Designing a minibinder against a CMP/dCMP-type deaminase domain-containing protein

The target, a CMP/dCMP-type deaminase domain-containing protein, is represented by this sequence: MNDQGKQFLKLAIEQAKKSVEQGGFPAGAVIVKDGKIVSKAVSIGFIHNDPSGHAETAAIREACKSLKTVNLEDAVMYESIECCVMCFSVAYWAGVSKIVYACKKTPEMVAKHYYEGTTNNLTLNNENNRQIELVFASEFEQESLKVIQDWESQGGFNKK

The starting design is a minibinder of 63 residues: MKRLPFEEIKEIANKLADKYGPERVYRIAEALKELEQANGRPNYHYFYWTVAYIAEKRIRAAQ

The site centers on the target's helical residues P107, E108, V110 and A111, together with its loop residues K105, T106 and T118. The binder's third helix covers much of this patch with Y46, W49, T50 and Y53, joined by F6 from its first helix. Elsewhere, Q37 in the binder's second helix forms a hydrogen bond with target T123, and R60 in its third helix forms a salt bridge with target E141.

All structures and binding effects here are computed, and it would take experiments to confirm them. Each variant carries one or more replacements in the binder and is compared with the template, the best design so far, from which it is made.

What happens with F6->M + T50->I? This variant is predicted to bind far worse. In the template, the F6 ring lies against target P107, E108 and A111, and binder T50 also meets P107. The variant cannot be placed reliably on the target, so its contacts are unknown. Trading a flat ring for a flexible chain could be responsible, as could the added bulk of isoleucine.

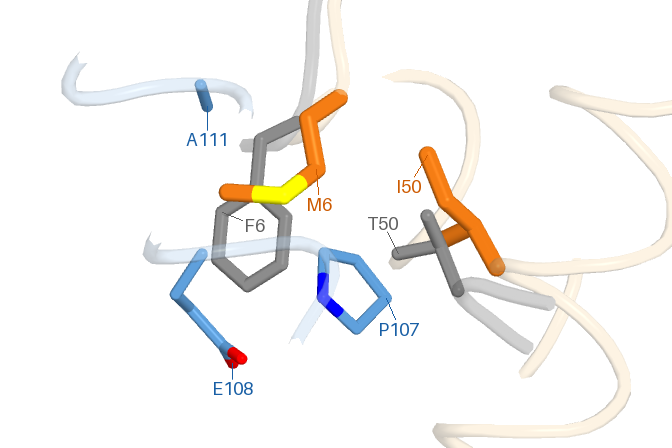
F6->M + T50->I beside target P107, E108 and A111, with old side chains in gray, new ones in orange and target residues in blue. Each close-up shows one of several predicted models, with close polar atoms joined by dashes; the description keeps to bonds found in a majority of the models.

How does P42->S + Y46->L, both in the third helix, fare? Predicted affinity is lower. Binder position 42 only grazes target T118, whether it is proline or serine. Y46 rests against target P107, V110 and T118 and hydrogen-bonds to the P107 backbone, whereas leucine keeps only the T118 contact. Loss of the tyrosine ring and hydroxyl is the likelier cause, although the two replacements are not tested separately.

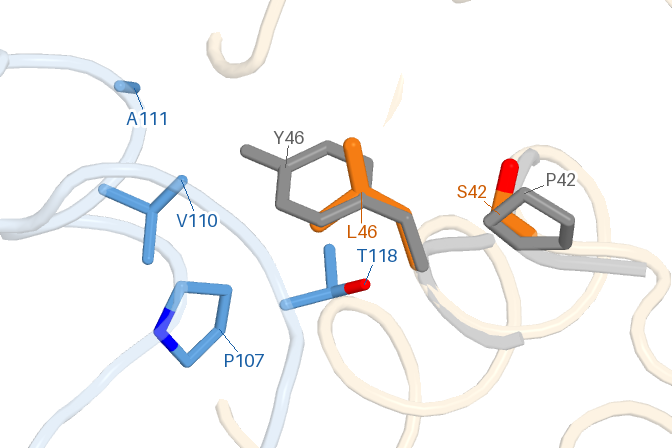
P42->S + Y46->L with target P107, V110, A111 and T118.

What does H45->S do? It is predicted to be tolerated, with about the same result as the template, which stays in place. The histidine, in the binder's third helix, just brushes target T118, and the shorter serine makes no lasting contact. So light a touch apparently contributes little.

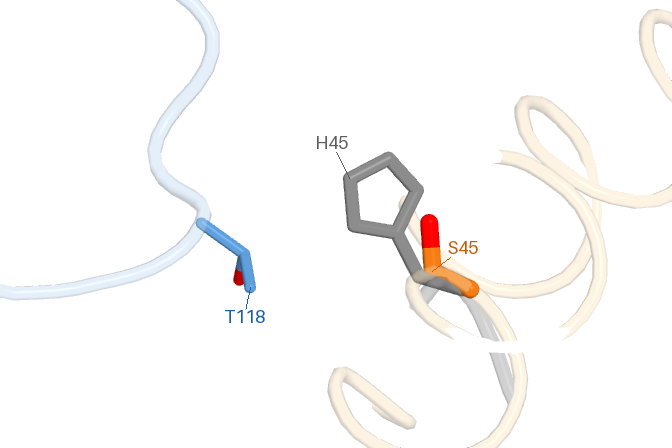
H45->S shown with target T118.

What is the effect of F6->Q? The calculation strongly disfavors it. Phenylalanine covers target P107, E108 and A111, but with glutamine no dependable bound arrangement emerges. This single replacement shows that position 6 matters in its own right. A polar amide is probably a poor substitute for a ring against the nonpolar surfaces of proline and alanine.

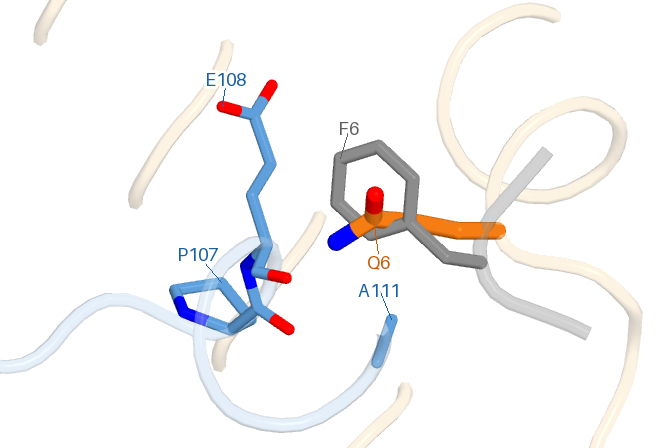
F6->Q with target P107, E108 and A111.

How does T50->S compare with the template? Predicted affinity is essentially unchanged, and threonine is retained. Serine sits against target P107 just as threonine does, which suggests that the extra methyl group of threonine is dispensable at this spot.

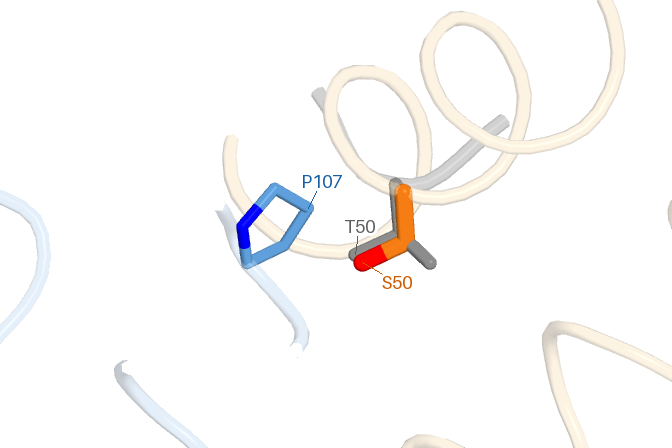
T50->S next to target P107.

What comes of Y44->R + W49->F, both in the third helix? The pair is predicted to be severely damaging. Binder Y44 has no persistent contact with the target, while W49 spreads across target K105, T106, P107, V110 and T118. The variant's placement is too uncertain to describe. The smaller phenylalanine ring may be unable to span that surface, though the new charge at position 44 could also contribute.

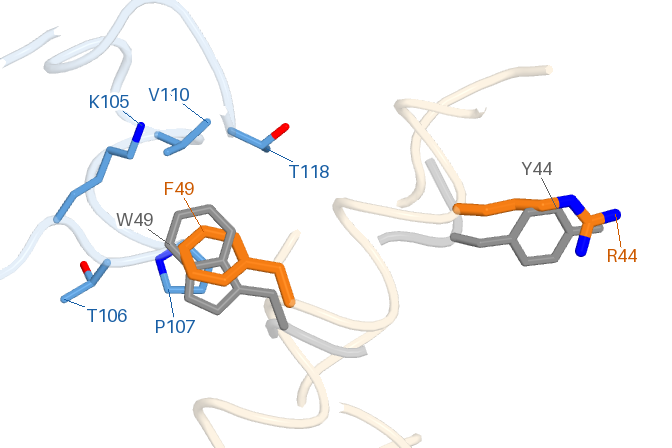
Y44->R + W49->F with target K105, T106, P107, V110 and T118.

What about H45->S + A62->E? The predicted effect is neutral, and neither replacement is carried forward. Serine again gives up the faint contact with target T118. Position 62, at the end of the binder's third helix, does not engage the target as either alanine or glutamate, so the added charge seems to matter little.

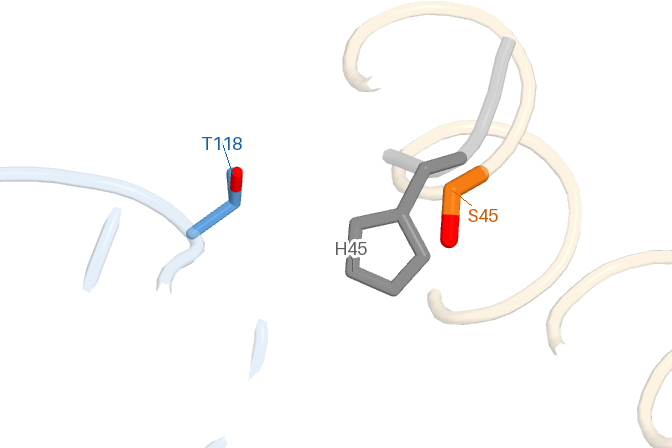
The H45->S replacement of this variant, with target T118.

How does the design respond to Q37->D? It is predicted to bind better, and this variant becomes the template. Glutamine hydrogen-bonds to target T123, while aspartate bonds to both T123 and N120. Its carboxylate can accept hydrogen bonds from a threonine hydroxyl and an asparagine amide, and its shorter chain has less freedom to lose on binding. Both features plausibly help.

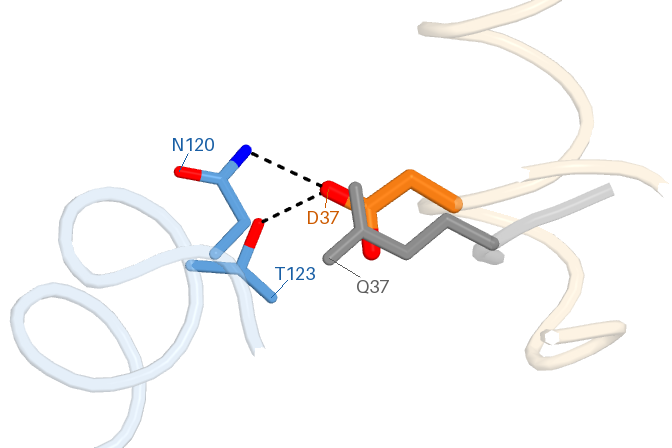
Q37->D beside target N120 and T123.

What follows from H45->Y? The calculation favors it, so Y45 joins D37 in the template. In the design carrying D37, the histidine already lies against target T118, and tyrosine keeps that same partner. The contacts alone therefore do not explain the gain. A larger, less polar ring may cover the threonine better, adding something that neither histidine nor serine supplies.

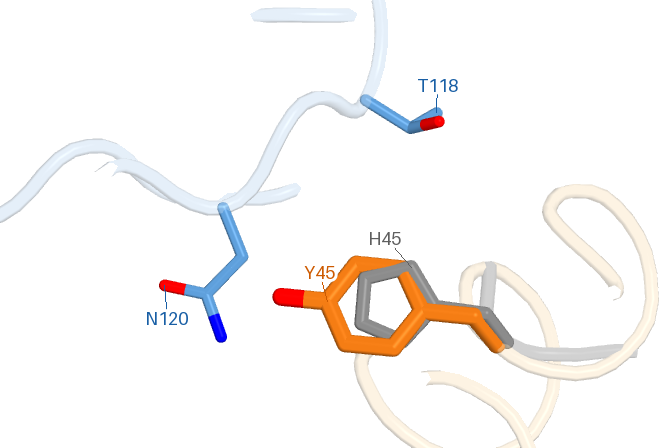
H45->Y with target T118 and N120.

Where does R3->H + Y53->H lead? The predicted effect is negative. R3, in a binder loop, leans on target T118 in the template, and histidine loses that contact. At position 53, histidine still meets target T106 and P107 but lacks tyrosine's packing and hydrogen bond with E108, perhaps because its reach is shorter. Binder W49 also loses touch with target T118. With losses at both replaced positions, neither can be singled out.

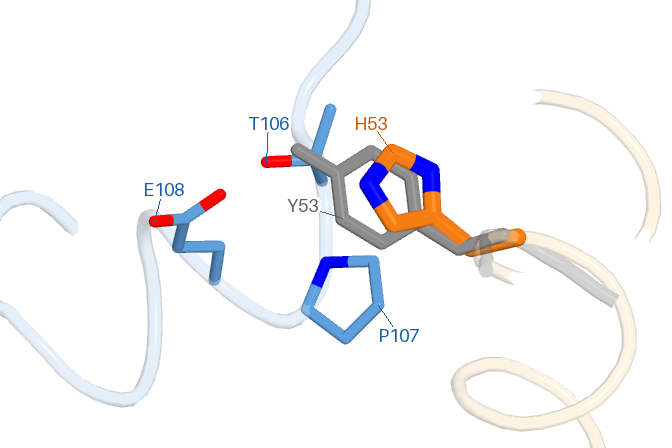
Y53->H with target T106, P107 and E108.

How does D37->Y turn out? It is predicted to bind worse than the template. Tyrosine settles against target N120 and T123 but makes neither of the hydrogen bonds that aspartate does. These polar residues appear to reward a well-placed hydrogen-bond partner more than simple coverage by a ring.

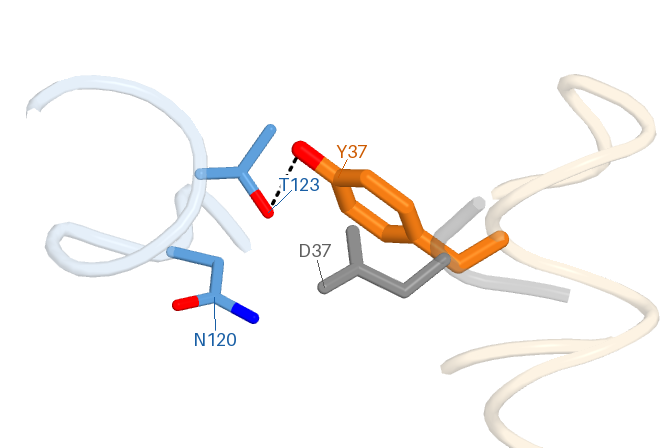
D37->Y next to target N120 and T123.

What does W49->E bring? Predicted affinity is much lower. Of the surface that tryptophan covers, target K105, T106, P107, V110 and T118, glutamate retains only P107. It lacks the broad face of the indole ring, and placing its charge against a proline probably carries a further cost.

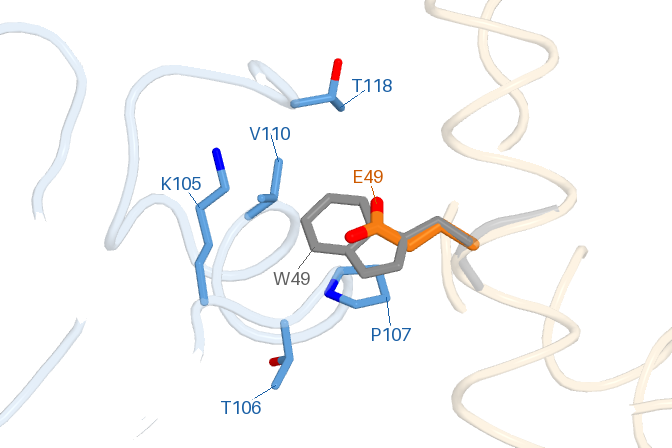
W49->E with target K105, T106, P107, V110 and T118.

And what of T50->L? It is disfavored by the calculation. Leucine still contacts target P107, but binder F6 no longer does. The larger side chain seems to crowd the phenylalanine away from their shared partner. Limited room at position 50 would also fit the tolerance for serine and the poor showing of the variant containing isoleucine.

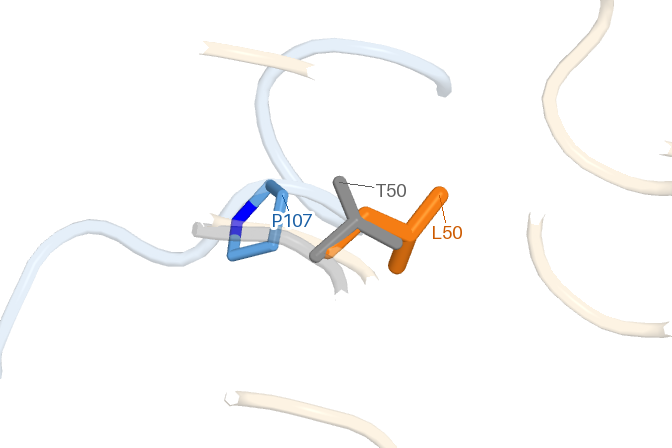
T50->L beside target P107.

What is the result of D37->Y + R60->N? The combination is predicted to be damaging. Tyrosine lies against target T123 without aspartate's hydrogen bonds to N120 and T123. The short, neutral asparagine loses arginine's salt bridge to target E141 and finds no other regular partner. Since D37->Y is already disfavored alone, this variant does not establish what the salt bridge is worth.

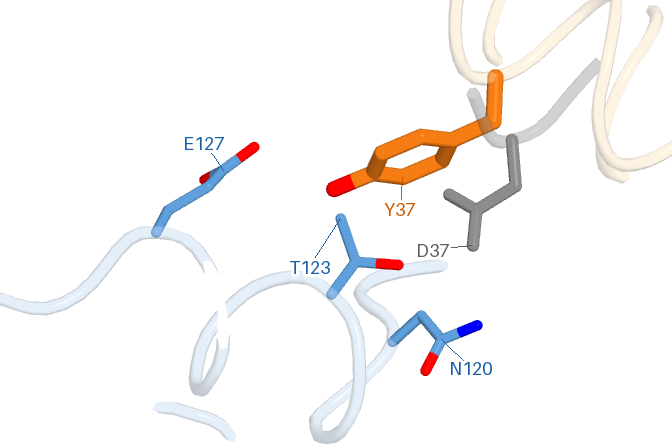
D37->Y with target N120, T123 and E127.

How does Y26->L + A31->P, both in the second helix, perform? It is predicted to be advantageous, and both replacements enter the template. Neither position is in sustained contact with the target before or after, so the contacts offer no explanation. An effect on the binder's own shape is conceivable, since proline tends to bend or interrupt a helix, but the gain cannot be assigned to either replacement.

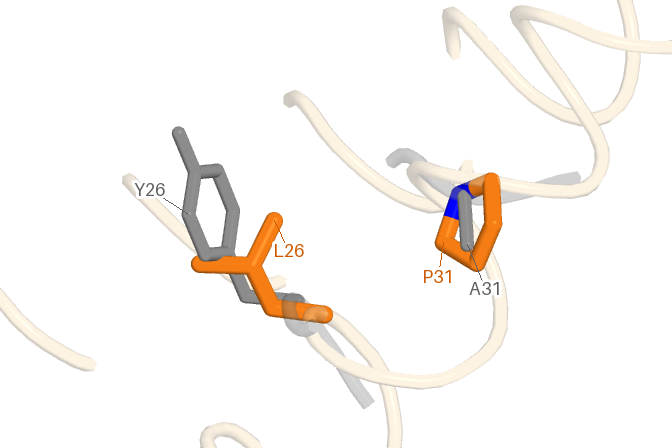
Y26->L + A31->P, with no target residue near enough to be drawn.

What happens when D37->Q restores the starting residue? Predicted affinity is lower, and aspartate stays. Glutamine keeps a hydrogen bond to target T123 and touches N120, but it does not hydrogen-bond to N120 or retain the packing against T123. This mirrors Q37->D in a different template and supports the inference that bonding to both target residues is what sets aspartate apart.

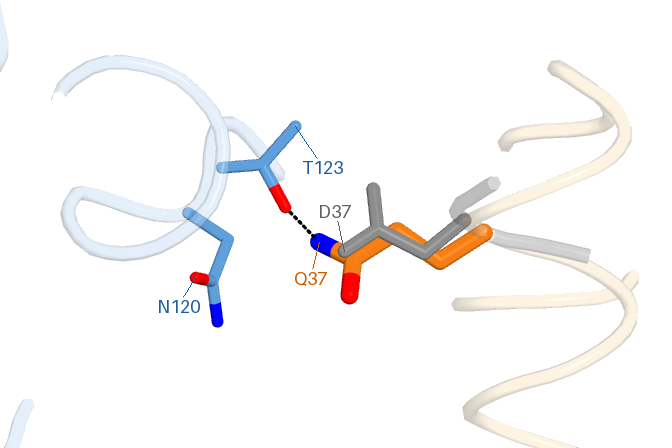
D37->Q beside target N120 and T123.

What difference does W49->N make? The variant is predicted to bind far worse. Where tryptophan spans target K105, T106, P107, V110 and T118, asparagine merely skims P107. Because asparagine is uncharged, the similar outcome with glutamate is unlikely to be a matter of charge alone. The missing large ring is the common factor.

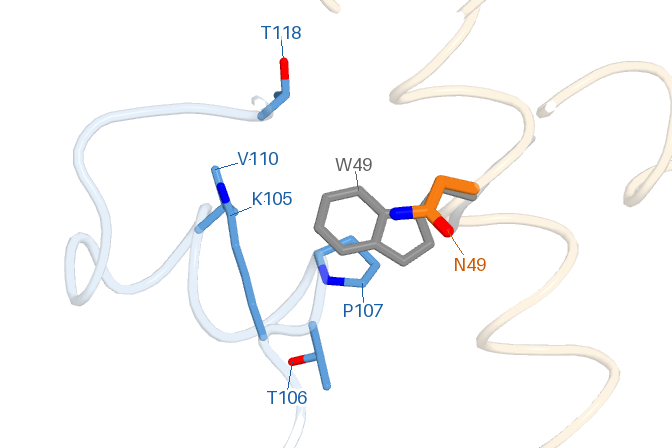
W49->N with target K105, T106, P107, V110 and T118.

The best design overall carries Y26->L + A31->P + Q37->D + H45->Y. It is predicted to bind far better than the starting design, and its interface is modelled with confidence.

Its sequence is: MKRLPFEEIKEIANKLADKYGPERVLRIAEPLKELEDANGRPNYYYFYWTVAYIAEKRIRAAQ

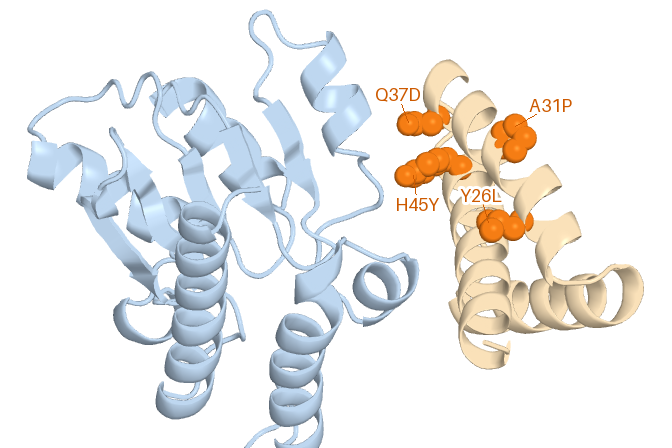
The whole final complex, with the target in pale blue, the binder in pale orange and the side chains that differ from the start as orange spheres.

What, then, does this target want from a binder? The predictions favor a set of aromatic side chains around target P107. Tryptophan at binder position 49 covers the widest surface, and phenylalanine at position 6 covers target P107, E108 and A111. Every variant that replaces either is predicted to bind far worse. Tyrosines at binder positions 46 and 53 combine ring packing with hydrogen bonds, to the target's P107 backbone and to E108 respectively, although the evidence for keeping them comes from paired replacements. Among these rings, binder position 50 is best kept small, as threonine or serine.

Beyond that core, the calculation favors aspartate at binder position 37, hydrogen-bonded to target N120 and T123, and tyrosine at position 45, against target T118. Binder L26 and P31 are favored as a pair, for reasons the interface does not reveal. The value of binder R60 remains open, and its salt bridge is not among the final design's modelled contacts. The predictions argue against smaller polar residues in place of the binder's F6 or W49, extra bulk at position 50, and side chains at position 37 that touch the target's polar residues without hydrogen-bonding to both.